Side-chain swaps in a minibinder against a glutaredoxin domain-containing protein

The target was a glutaredoxin domain-containing protein from the Terrabacteria group, possibly just one domain of it: MTQDRGASLGLSEGIIIYGTDWCPDCIRARRFLDRNKVAYTWIDTDKDRLAEAFVRHSNNGKRIVPTILFPDGTILAEPSDQALAEKLELPE

The starting binder was this 78-residue miniprotein: SPYNEHILIFTAMFARKAKANTSLRGLKNTLKNAQTFLFLIKEGQKAQGAEDSPFFNKHISDLKRIIARLKRKIKALQ

The predicted pose of the binder on its target:
Amino acid sequence: MTQDRGASLGLSEGIIIYGTDWCPDCIRARRFLDRNKVAYTWIDTDKDRLAEAFVRHSNNGKRIVPTILFPDGTILAEPSDQALAEKLELPE
Amino acid sequence: SPYNEHILIFTAMFARKAKANTSLRGLKNTLKNAQTFLFLIKEGQKAQGAEDSPFFNKHISDLKRIIARLKRKIKALQ
Repeated sequence: MTQDRGASLGLSEGIIIYGTDWCPDCIRARRFLDRNKVAYTWIDTDKDRLAEAFVRHSNNGKRIVPTILFPDGTILAEPSDQALAEKLELPE
Repeated sequence: SPYNEHILIFTAMFARKAKANTSLRGLKNTLKNAQTFLFLIKEGQKAQGAEDSPFFNKHISDLKRIIARLKRKIKALQ
């Protein structure tokens, strides 16, 4: 199940993943979070011009996906599963 | 509207974080992101000729208030 039904109300002010369905790194990041039962909001940058602009602005003009925004306001671009595990304090 | 859901998600997120964040680093990160988002909403509003849009104007106003609150909390911690 890839559905996160709690995120639409802003109550899961957790993780927002910006990316595209075709991007292998985006697929890997989402699978890692799903496996660890971490909730996130998925925003498809191919369908949301404001989201694409935010990604570029956050990455010095480059459209880098996945770009992941965390609850503490930090942004990671193309993080490895290990970087995600460390950020979220999860076992790998 | 291609902007409605994303703007709503981010406005709600920044409002909650402005209220909940107690660390200087978290507040500064949130402020930076909120300022970036405000800039991008204004750019999108101009690009669409939507200066009279109540939707854009409401969210711009809300973000400005959120940013002001974040700045006050940061100043109080410095």

The site combined a target helix (L50, A51, A53, F54, H57), strand residues (I16, Y18, I43, L69) and the backbone around P71 and G73. The binder met it with Y3, H6, I7, F10, M13 and K17 from its first helix, and N29, N33, T36, F37 and L40 from its second. Every structure and effect described here came from computational prediction, and none was measured. Each variant was built on and compared with the best design so far, which I call the template.

The first variant paired P2H in the first helix with I41N in the second, and it underperformed badly in silico. Binder P2 had only grazed target D48, and I41 had only grazed target L50, yet the variant could not be placed reliably. Such light contacts did not explain the loss, and neither swap could be blamed alone.

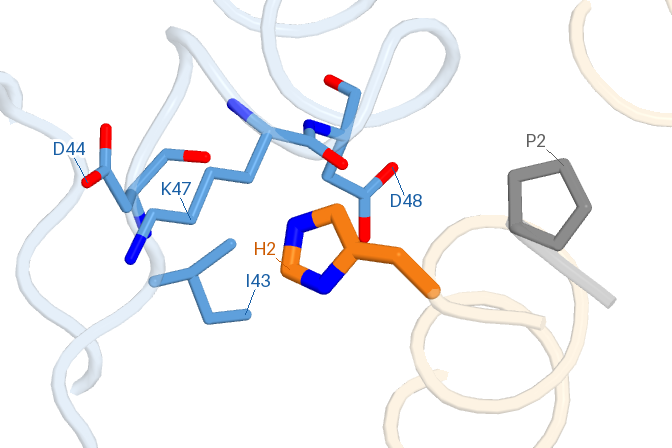
P2H laid onto the template's pose, with the old side chain in gray, the new one in orange and target I43, D44, K47 and D48 in blue. Each close-up shows one of several predicted models, with close polar atoms joined by dashes; only those that persist from model to model count as bonds in the text.

Y3R with F10W, both in the first helix, was predicted to bind more weakly. Y3 had rested on target L50, while F10 had sat among target I16, Y18, F54 and L69. No dependable binding geometry emerged. A charge beside the leucine or a larger ring in that hydrophobic patch could each have been responsible.

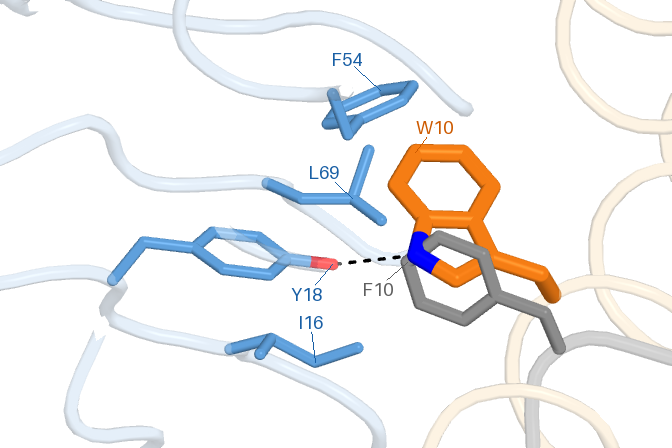
F10W with target I16, Y18, F54 and L69.

L40R, in the second helix, was predicted to be severely damaging. The leucine had lain against target A53 and F54, and with arginine the binder's placement became uncertain. A long, charged side chain was probably hard to accommodate against this nonpolar part of the target helix.

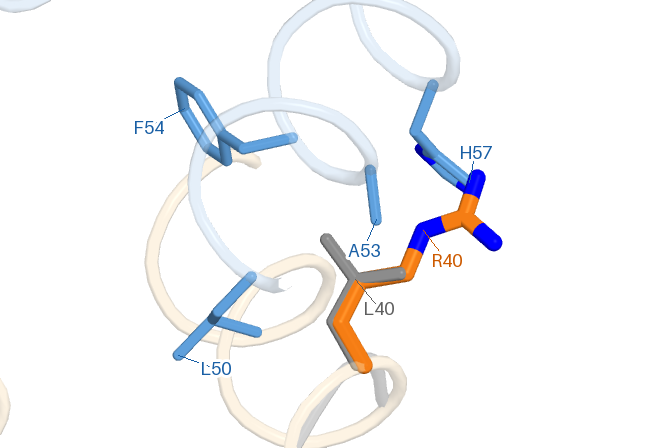
L40R laid onto the template's pose, with target L50, A53, F54 and H57.

L40A, at the same position, was predicted to bind much more tightly. Alanine still touched target A53 and F54. Meanwhile binder F37 reached target F54, and binder E43 formed a salt bridge with target R56, though it also came near the like-charged target E52. Taken with the arginine result, this suggested a tight spot where a small side chain let the helices settle together. This variant became the template.

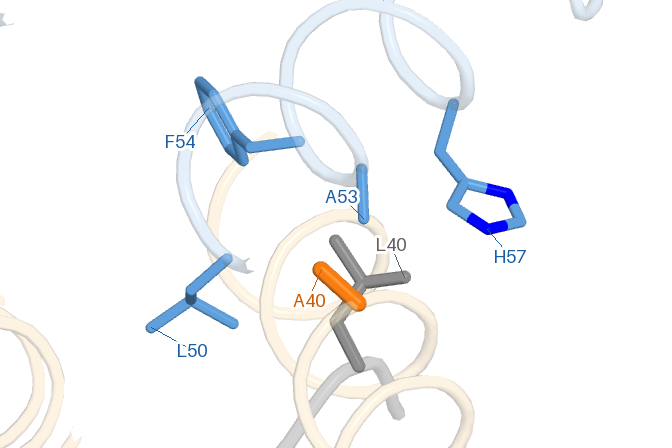
L40A with target L50, A53, F54 and H57.

Combining K17F in the first helix with N29S in the second gave much weaker predicted binding. In the template, K17 and N29 had hydrogen-bonded to the backbone of target P71 and D72, respectively. Phenylalanine instead lay against target L69, F70 and P71, serine kept only the contact with target G73, and binder A40 lost touch with target A53 and F54. The added hydrophobic contact apparently could not make up for these losses, although the two swaps were not tested separately.

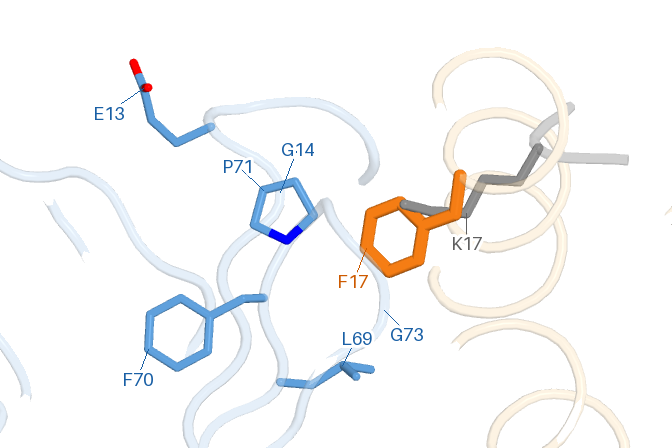
K17F with target L69, F70, P71 and nearby residues.

G26A, in the second helix, outperformed the template in silico and was carried forward. Glycine and alanine both merely brushed target D72, so the contacts offered no explanation. Alanine favors a helix more than glycine does, and it may have steadied the binder itself.

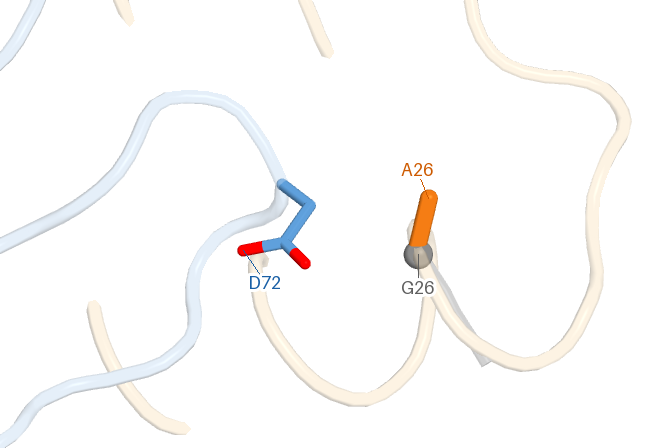
G26A beside target D72.

With F37V, the binder was predicted to bind far more weakly. This second-helix phenylalanine had spanned target L50 and F54, and the valine variant had no trustworthy pose. Valine was presumably too short to cover that surface, and its branched shape is also less suited to a helix.

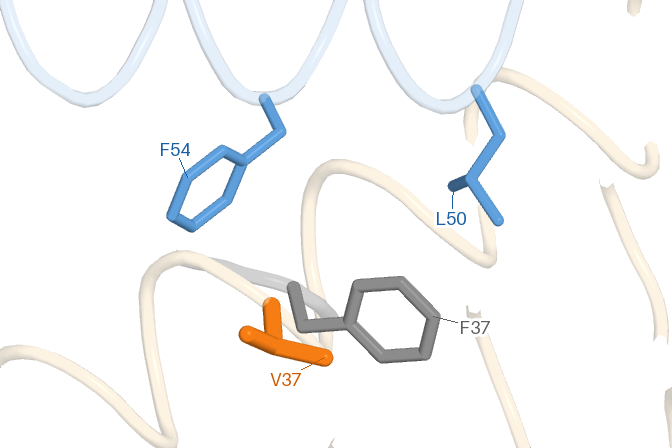
F37V with target L50 and F54.

Next door, T36L was predicted to be highly damaging. The threonine had fitted against target F54, H57 and S58, whereas leucine left the complex poorly defined. This partly polar spot may have lacked room for a larger, purely hydrophobic group.

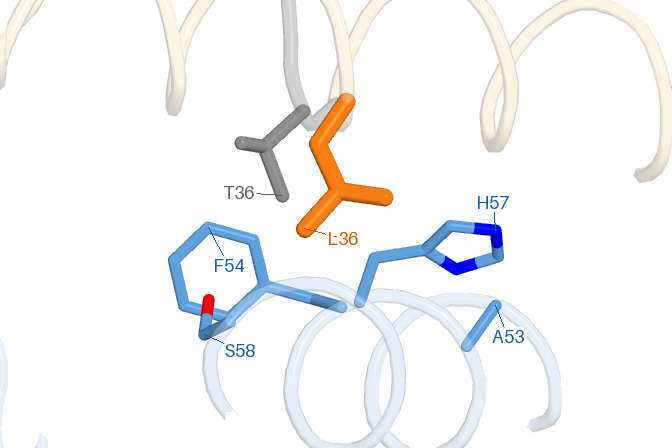
T36L with target A53, F54, H57 and S58.

N33L, a turn earlier on that helix, underperformed in silico. Asparagine had hydrogen-bonded to the backbone of target G73. Leucine gave that up for contact with target F54, L69 and I75, and binder F10 came away from target Y18. The missing bond, the changed packing or both could have caused the decline.

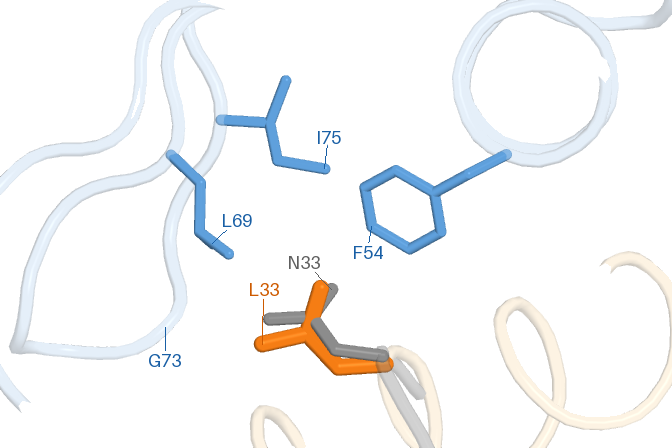
N33L with target F54, L69, G73 and I75.

A variant carrying M13Q in the first helix and I41Y in the second was predicted to bind much more weakly. In the template, M13 had touched target S12, and I41 had skimmed target L50. The variant did not dock convincingly, so the contacts could not say whether polarity at 13 or bulk at 41 mattered.

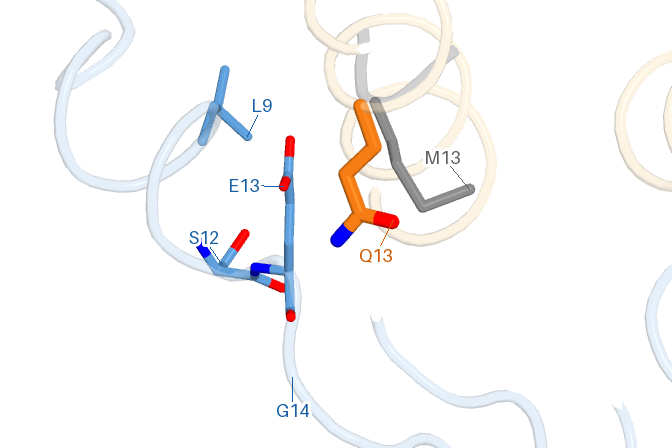
M13Q with target L9, S12, E13 and G14.

H6Y, in the first helix, underperformed by a wide margin in silico. The histidine had nestled among target I43, L50 and A51 while hydrogen-bonding to target D48. Tyrosine yielded no reliable arrangement, perhaps because its longer side chain could not both fit there and make that bond.

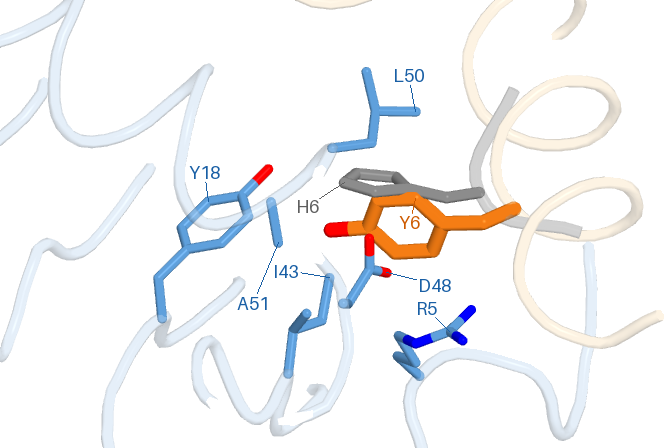
H6Y laid onto the template's pose, with target residues including Y18, I43, D48, L50 and A51.

Y3M together with G44E was predicted to be advantageous. Methionine kept the tyrosine's contacts with target R49 and L50. On the second helix, where glycine had made no consistent contact, glutamate formed a salt bridge with target R49. Binder H6 also gained a hydrogen bond to target Y18 while leaving L50, binder T36 left target S58, and binder E43 no longer sat near target E52. The salt bridge was a plausible contributor, but neither swap was isolated. Both went into the template.

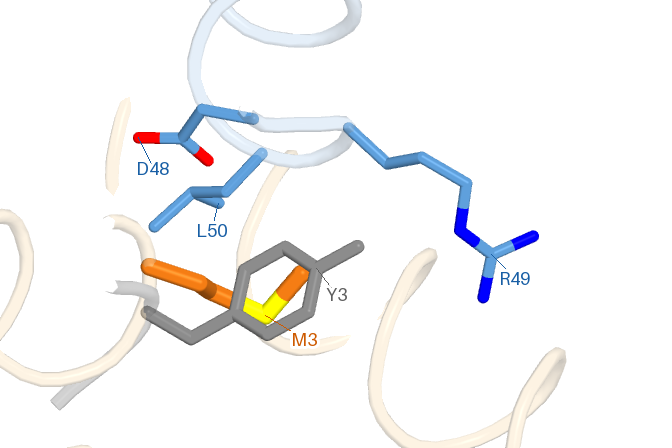
Y3M with target D48, R49 and L50.

For N33H, the prediction was far weaker binding. Histidine preserved the hydrogen bond to the backbone of target G73 and added contact with target L69 and I75, so the contacts showed no obvious fault. Since leucine had also reached those residues and lost ground, the position may have preferred asparagine's compact shape.

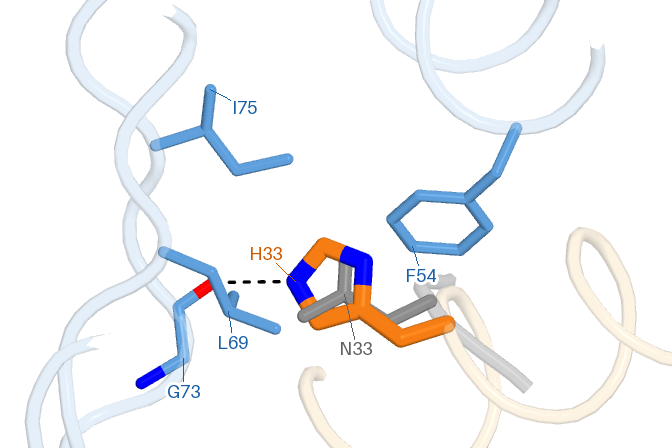
N33H with target F54, L69, G73 and I75.

H6W was predicted to be damaging. Tryptophan kept the hydrogen bond to target D48 and the contact with I43, and it reached target T41, but it lost the bond to Y18 and the contact with A51. Binder F10 also lost target Y18 and L69, and binder M3 lost target R49. As with tyrosine, the larger ring probably fitted poorly, here disturbing its neighbors along the first helix.

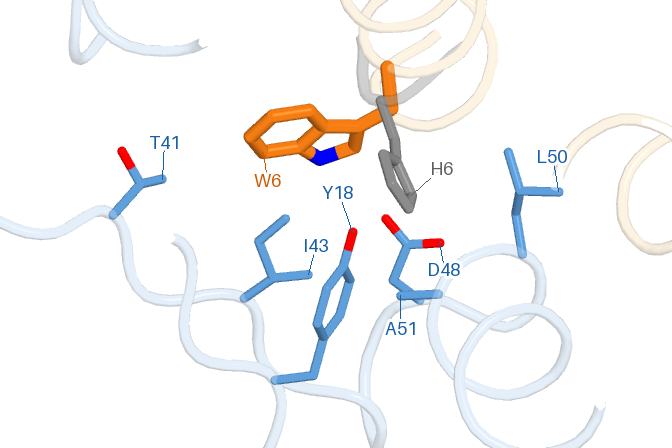
H6W with target Y18, T41, I43, D48, L50 and A51.

F10M was predicted to bind more tightly and became the new template. The phenylalanine had contacted target I16, Y18 and L69, whereas methionine leaned on target F54. Elsewhere, binder H6, K17 and A26 settled against target L50, P71 and D72, respectively. A slimmer, flexible side chain may have let the surrounding interface close up, which would also fit the earlier result for the pair containing F10W.

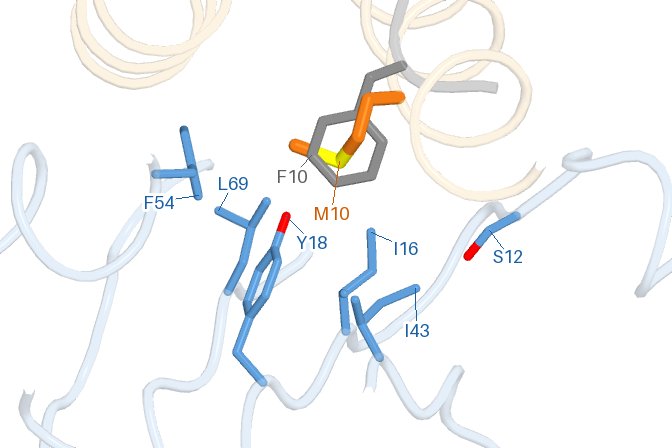
F10M with target S12, I16, Y18, I43, F54 and L69.

A47Y, in the second helix, was predicted to be tolerated, with essentially no change. Alanine had scarcely reached target R49, and tyrosine lay against it. Extra contact at this edge seemed to add little, and the swap was not kept.

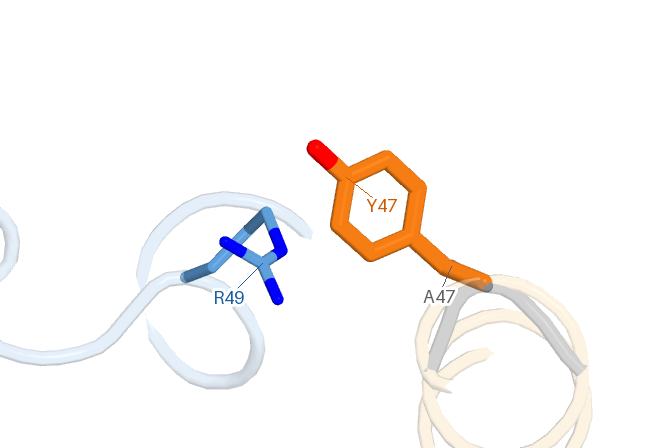
A47Y beside target R49.

The best design overall carried Y3M, F10M, G26A, L40A and G44E: SPMNEHILIMTAMFARKAKANTSLRALKNTLKNAQTFLFAIKEEQKAQGAEDSPFFNKHISDLKRIIARLKRKIKALQ

It was predicted to bind much more tightly than the starting binder, and its interface was modelled with confidence.

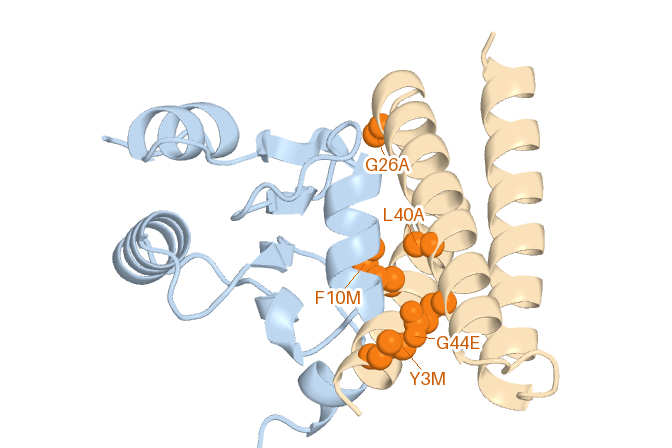
The whole final complex, with the target in pale blue, the binder in pale orange and the side chains that differ from the start as orange spheres.

For this target, the predictions favored a binder that covered target L50 and F54 with well-fitted hydrophobic side chains: an aromatic ring at 37, a flexible methionine at 10, and M3 and I7 alongside. They favored small residues nearby, with alanine at 40 and threonine at 36, and alanine over glycine at 26. Around that center they favored specific polar partners. Binder H6 bonded to target Y18 and D48, and binder K17, N29 and N33 bonded to the target backbone from P71 to G73. Binder E43 and E44 finished against target H57 and R49, respectively. The evidence for positions 3, 17, 29 and 44 came only from paired swaps, and 7 and 43 were never varied.

The predictions disfavored larger rings at binder position 6, leucine or histidine at 33, leucine at 36, valine at 37 and long side chains at 40. On this surface, a close fit that preserved the hydrogen bonds generally fared better in silico than added bulk.